# Designing a minibinder against a RelE/StbE family toxin

The surface that the binder covers is formed by the target's N-terminal strand and two helices that follow it, where hydrophobic side chains lie among many arginines. The target is an addiction module toxin of the RelE/StbE family from Nevskiaceae, and the binder is a 70-residue helical miniprotein. All structures and outcomes here are computed, so every effect on binding is a prediction and not a measurement.

Target sequence: MKLRFTNRATRDLQRLRAFIADDNPLAARRKIDVLRRSIRTLLDQPQIGREIDQASGMRQWIAGDYVVRYFIDDQILTVNRIWHGKEERPALG

Starting binder sequence: LKIDLNKKQKRIVDGQAFGVMLTILQSDESKSIKKFKQKILRKILNINGFDDKYFKELEKQVKELIGEDQ

Structure prediction before any mutation:
Amino acid sequence: MKLRFTNRATRDLQRLRAFIADDNPLAARRKIDVLRRSIRTLLDQPQIGREIDQASGMRQWIAGDYVVRYFIDDQILTVNRIWHGKEERPALG
Amino acid sequence: LKIDLNKKQKRIVDGQAFGVMLTILQSDESKSIKKFKQKILRKILNINGFDDKYFKELEKQVKELIGEDQ
């Protein structure tokens, strides 16, 4: 299964990386590694997330400190949104 | 020409660089087009005080995220 990020998800990652905002590159790498491993678990078990919108097939999964919204189409898992669990939840849409 | 960025500006540029690298590497464009876009990104980062060691680490992190580290 192939992994893709929407433009919105890419901007979410830009924001999340900026929030790692300390002078320690090792800490920034560790947070990306945690997210990478969590997404890899999702690729292995793509149905683990709860369906939150029937029309789009959008699913939501809690990966440690992160919440991931994604959908699956033709063996491609597309991350639509991603945020830290302490951030305000993005509107569905 | 080099541009001096403060600490907050560097964090913003770092986040933007990560997003641009992700966009380049996950695209369906040819390897040569991806390399060209990476070359442009590297030059922009160098002007803003991010050296080639930073650039190589950025590329590595994005490849690891999307599973292209072979």

The binder meets the target mainly through helices 1 and 3. Each candidate adds mutations to the best design so far and is compared with it.

## Candidate 1

With Val20Ala, Leu22His and Thr23Ile in helix 1, predicted binding is greatly reduced. Binder Leu22 originally packs against target Phe5 and Thr10, while the other two positions only graze the target. Polar histidine may suit that spot poorly, but no reliable bound structure emerges to confirm this.

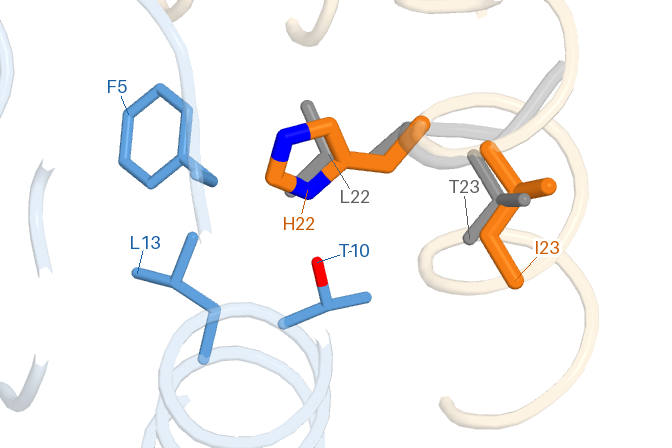
Leu22His and Thr23Ile near target Phe5, Thr10 and Leu13, with old side chains in gray, new ones in orange and target residues in blue. The close-ups each come from a single predicted structure, whose polar contacts are dashed; the text follows the consensus of the predictions, so the two can differ.

## Candidate 2

Glu57Arg, Glu64Arg and Ile66Thr, all in helix 3, weaken the modelled interaction. Binder position 57 loses its salt bridge to target Arg29. Arg64 removes a like-charge pairing with target Asp33 but lies against target Arg36, and Thr66 remains peripheral. Extra positive charge probably suits this arginine-rich face poorly.

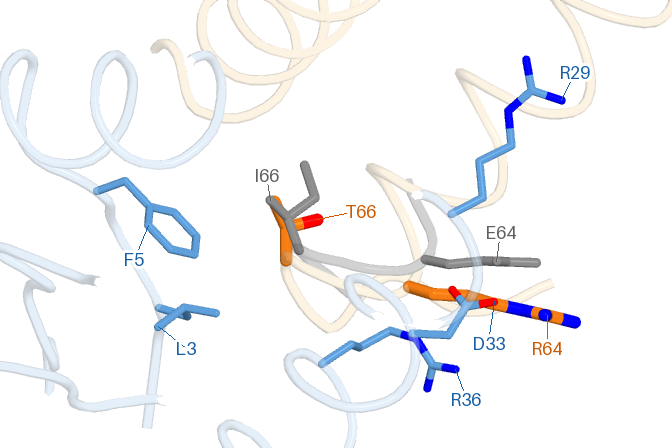
Glu64Arg and Ile66Thr with target Leu3, Phe5, Arg29, Asp33 and Arg36.

## Candidate 3

Combining Gln26Trp and Lys60Tyr sharply reduces predicted binding. Binder Gln26, in helix 1, normally packs on target Phe5 and hydrogen-bonds with the strand at Arg4 and Phe5. Tryptophan lacks its side-chain amide, a loss that may outweigh moving binder Lys60's charge away from target Arg29. The new placement is uncertain.

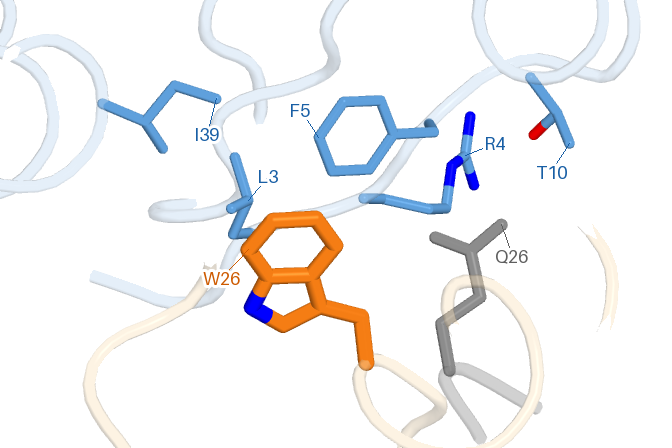
Gln26Trp with target Leu3, Arg4, Phe5, Thr10 and Ile39.

## Candidate 4

Asp14Glu, Phe18Asp and Val20Leu make the modelled interaction much weaker. The complex cannot be modelled with confidence, but a likely cause is the exchange of binder Phe18, which packs on target Leu13 and Arg17, for a small charged group. Lengthening binder Asp14 could also disturb its salt bridge to target Arg17.

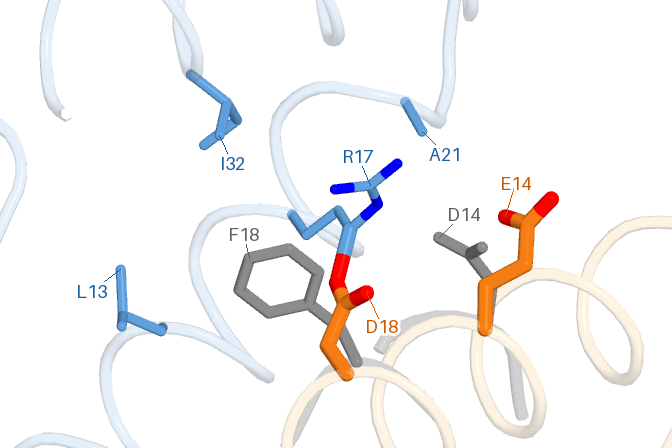
Phe18Asp and Asp14Glu with target Leu13, Arg17, Ala21 and Ile32.

## Candidate 5

After Asp14Trp, Leu22Tyr and Ser27Gln, predicted binding is strongly reduced. Binder Trp14 cannot supply the charge that paired with target Arg17, and Tyr22 brings extra bulk where leucine met target Phe5 and Thr10. Binder Ser27, in a loop, only skims target Arg4. Without a dependable complex, the cause stays open.

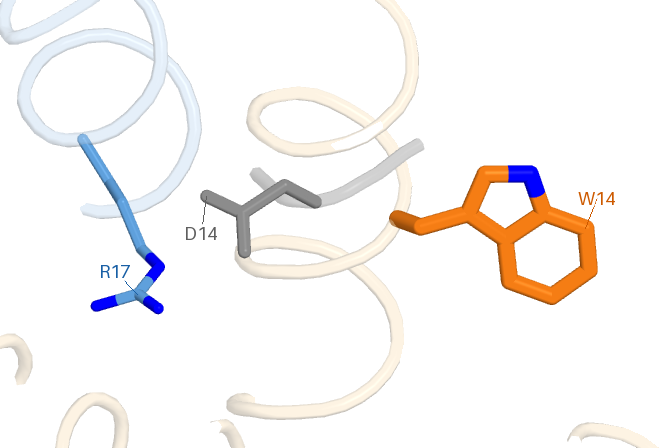
Asp14Trp beside target Arg17, with the variant laid onto the earlier design's pose.

## Candidate 6

Glu57Ile, Glu64Ile and Leu65Phe leave the modelled interaction far weaker. Helix 3 gives up two acids, including the partner of target Arg29, and gains a ring where binder Leu65 packed on target Phe5 and Arg36. No credible binding mode results, and the ring's effect cannot be separated from the lost charges.

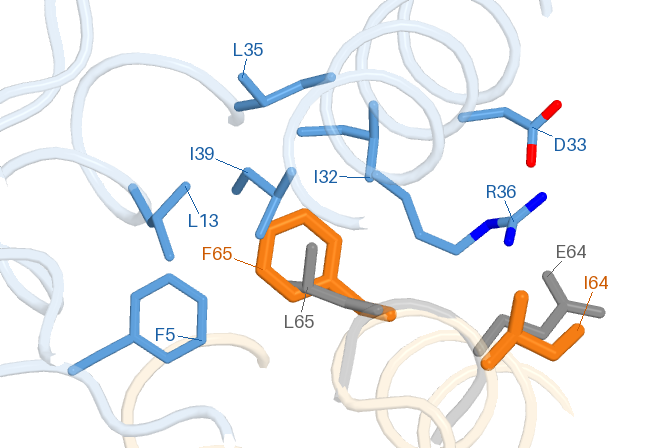
Leu65Phe and Glu64Ile with target Phe5, Leu13, Asp33, Arg36 and neighbours.

## Candidate 7

For Arg11Gln, Gln61Glu and Leu65Ala, predicted binding is markedly reduced. Beforehand, binder Arg11 rests on target Ala21 and binder Gln61 hydrogen-bonds to target Arg17. Alanine at 65 is probably too short to keep leucine's packing on target Phe5 and Arg36, although the modelled complex is too uncertain to tell.

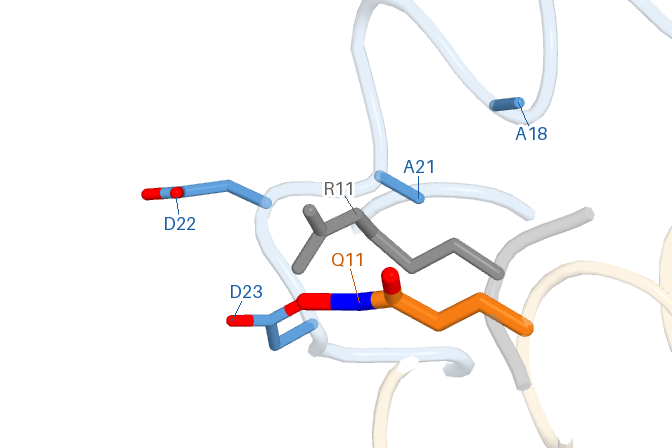
Arg11Gln with target Ala18, Ala21, Asp22 and Asp23.

## Candidate 8

Arg11Lys, Gln16Met and Glu59Lys leave predicted binding essentially unchanged. Binder Lys11 gains a salt bridge to target Asp23 while binder Lys7 loses its own, so the two may cancel. Binder Met16 only brushes target Gln14, and position 59 has no lasting contact. These mutations are not kept.

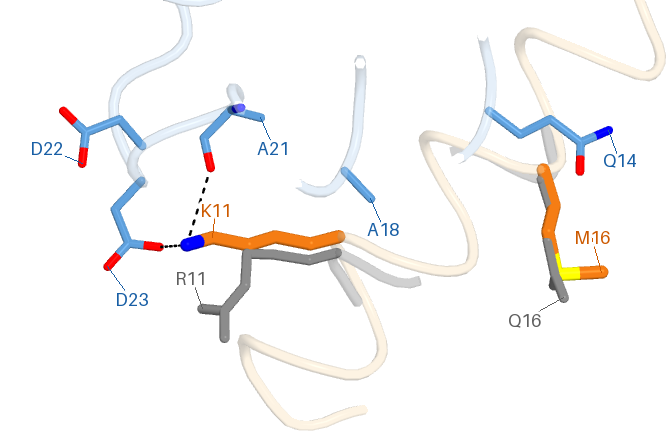
Arg11Lys and Gln16Met with target Gln14, Ala21, Asp22 and Asp23.

## Candidate 9

With Gly15Tyr, Phe18Trp and Asp28Tyr, the modelled interaction gets much weaker. Larger rings enter helix 1 beside target Leu13, Gln14 and Arg17, and the binder's loop loses the Asp28 charge that paired with target Arg4. Crowding and the lost salt bridge are plausible causes, but no trustworthy structure distinguishes them.

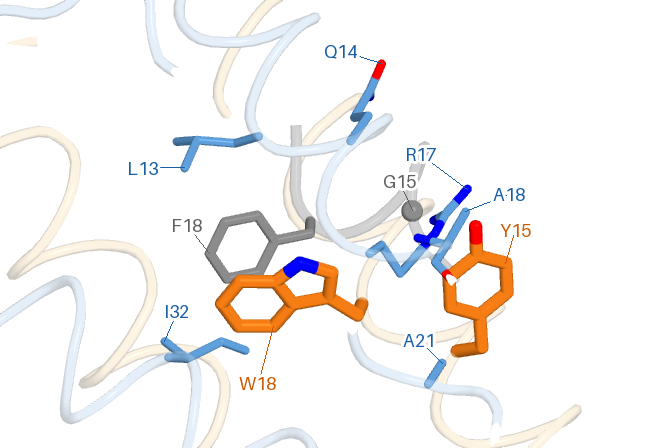
Phe18Trp and Gly15Tyr with target Leu13, Gln14, Arg17 and neighbours.

## Candidate 10

Gly19Ser, Gln26Met and Leu65Asp reduce predicted binding severely, leaving no well-defined complex. Binder Gly19 had only slight contact with target Thr10 and Gln14. More likely causes are Met26, which lacks glutamine's hydrogen-bonding amide, and Asp65, which puts a charge where leucine met target Phe5.

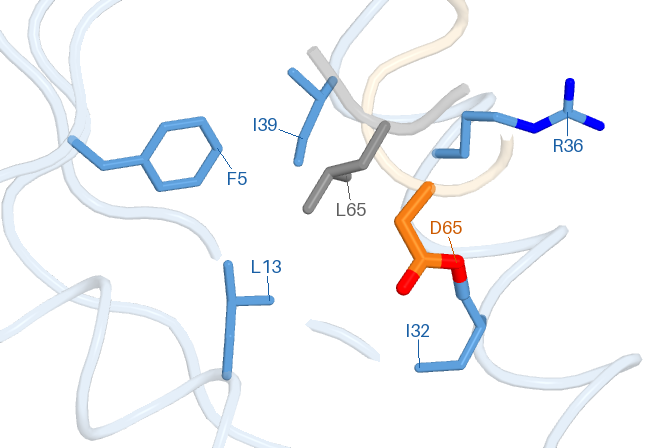
Leu65Asp with target Phe5, Leu13, Ile32, Arg36 and Ile39.

## Candidate 11

With Asn48Leu, Gln61Glu and Leu65Trp, predicted binding is improved, and all three are carried forward. Binder Trp65 keeps leucine's contacts with target Phe5 and Arg36 and also reaches Leu13, Leu35 and Ile39, apparently filling a hydrophobic pocket. Binder Glu61 turns a hydrogen bond with target Arg17 into a salt bridge, while Leu48 in helix 2 has no steady contact.

These gains seem to outweigh the loss of binder Lys7's and Glu57's salt bridges and of Asp14's packing on target Arg17. Gln61Glu also appears in candidate 7, so it does not ensure a gain by itself.

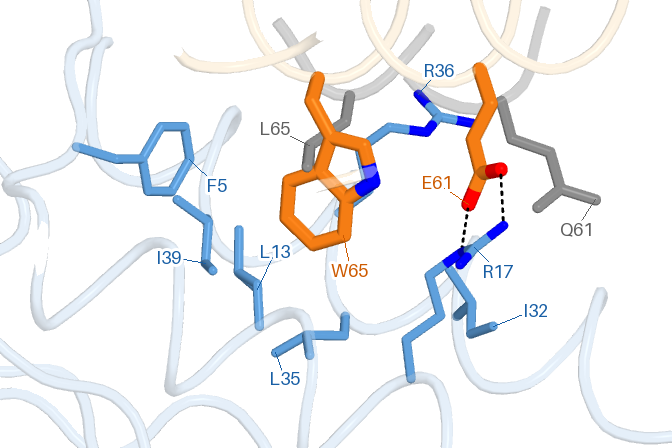
Leu65Trp and Gln61Glu with target Phe5, Leu13, Arg17, Leu35, Arg36 and Ile39.

## Candidate 12

Arg11Lys and Gln16Glu strengthen the modelled interaction, and both are retained. Binder position 11 now pairs with target Asp22 as either arginine or lysine, and position 16 still only grazes target Gln14. The contacts therefore do not explain the gain, though an added acid may complement the basic surface.

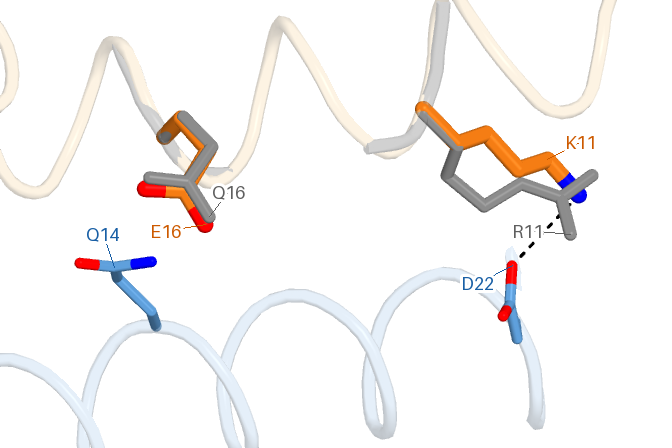
Arg11Lys and Gln16Glu with target Gln14 and Asp22.

## Candidate 13

Following Phe18Leu, Leu22His and Ile66Lys, predicted binding is greatly reduced and the binder's placement is unresolved. The mutations remove the binder ring lying on target Leu13, Gln14 and Arg17, again make position 22 polar, and add positive charge near target Arg40. Any of these could contribute.

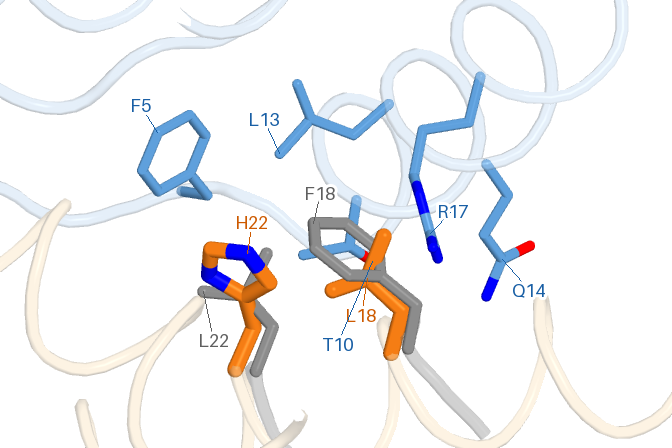
Leu22His and Phe18Leu with target Phe5, Thr10, Leu13, Gln14 and Arg17.

## Candidate 14

Glu61Asp and Glu64Asp make the modelled interaction weaker. Binder Asp61 leaves target Arg17 and pairs with Arg29 instead. Asp64 still packs on target Arg36 and escapes the like charge of Asp33, and binder Ile66 gains packing on target Phe5. Since both charges are preserved, side-chain reach probably matters, particularly toward target Arg17.

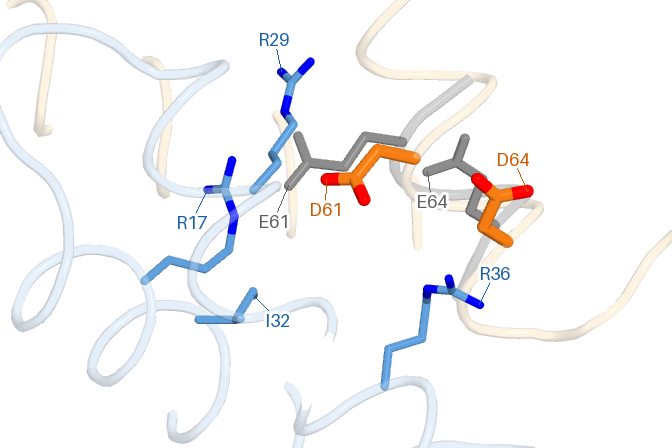
Glu61Asp and Glu64Asp with target Arg17, Arg29, Ile32 and Arg36.

## Candidate 15

Phe18Met, Leu58Ile and Trp65Leu reduce predicted binding substantially. Binder Met18 keeps the same partners as phenylalanine, and Ile58 stays marginal. Leu65, however, holds only target Phe5, losing Leu13, Leu35, Arg36, Ile39 and a backbone hydrogen bond with Arg40. A new salt bridge from binder Asp28 to target Lys2 does not appear to compensate.

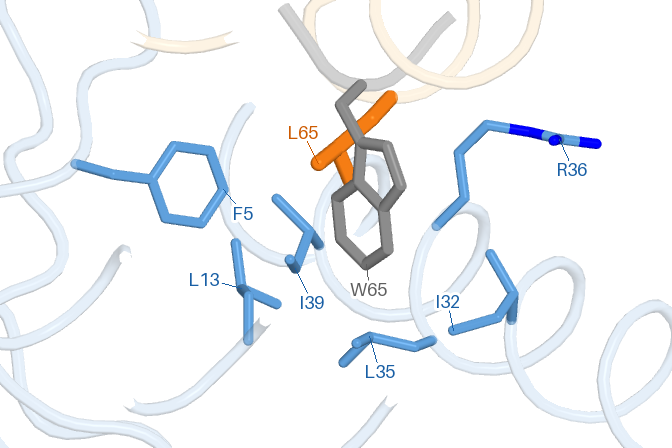
Trp65Leu with target Phe5, Leu13, Ile32, Leu35, Arg36 and Ile39.

## Candidate 16

Under Lys11Arg, Glu16Met and Trp65Leu, the modelled interaction gets far weaker. Binder Leu65 packs only on target Phe5 and Arg36. Binder Arg11 misses the salt bridge to target Asp22, Glu61 loses packing on target Arg17, and Met16 remains peripheral. The Trp65Leu shared with candidate 15 points to the tryptophan's importance, though neither candidate isolates it.

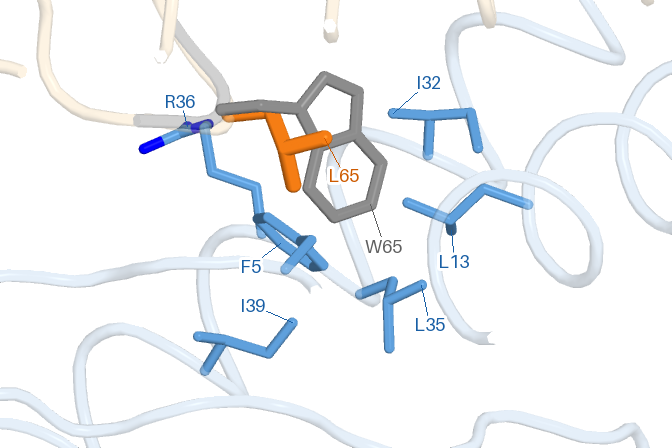
Trp65Leu with target Phe5, Leu13, Leu35, Arg36 and Ile39.

## Candidate 17

Gly15Ser, Gly19Tyr and Lys60Glu improve predicted binding, and all are kept. Binder Ser15 adds a hydrogen bond to target Gln14 alongside the existing backbone one. Where glycine made little contact, binder Tyr19 packs on target Asn7, Thr10, Arg11 and Gln14 and hydrogen-bonds to Asn7. Position 60 has no steady partner before or after.

Elsewhere, binder Glu16 and Glu64 gain salt bridges to target Arg11 and Arg36, respectively, and binder Gln26 hydrogen-bonds to target Thr10. The broader coverage probably explains the gain, but no single mutation can be credited.

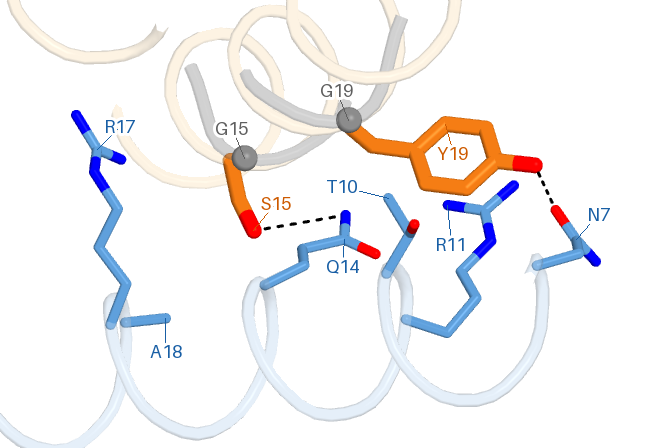
Gly19Tyr and Gly15Ser with target Asn7, Thr10, Arg11, Gln14, Arg17 and Ala18.

## The resulting design

Candidate 17 is the best design overall, with a confidently modelled interface and predicted binding greatly improved over the start. It carries Arg11Lys, Gly15Ser, Gln16Glu, Gly19Tyr, Asn48Leu, Lys60Glu, Gln61Glu and Leu65Trp.

Final binder sequence: LKIDLNKKQKKIVDSEAFYVMLTILQSDESKSIKKFKQKILRKILNILGFDDKYFKELEEEVKEWIGEDQ

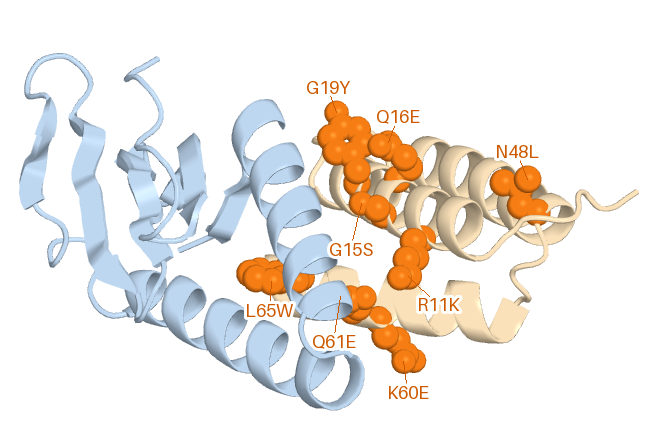
The whole final complex, with the target in pale blue, the binder in pale orange and side chains that differ from the start as orange spheres.

## What this target wants from a binder

The predictions favor tryptophan at binder position 65, in the pocket lined by target Phe5, Leu13, Leu35, Arg36 and Ile39. Along helix 1, they favor Phe18 over target Leu13 and Arg17, Tyr19 by target Asn7 and Arg11, a small polar Ser15 against target Gln14, Leu22 on target Thr10, and Gln26 bonded to the target's strand.

Around this core, the preferred side chains are mostly acidic: binder Asp14 and Glu61 for target Arg17, Glu16 for target Arg11, and Glu64 for target Arg29 and Arg36, despite nearby Asp33. Binder Lys11 supplies the opposite charge for target Asp22.

The models argue against shrinking binder position 65, shortening the glutamates at 61 and 64, trading helix 3 acids for arginine or isoleucine, and replacing Phe18, Leu22 or Gln26. Because mutations always came in groups, these preferences for individual positions remain inferences.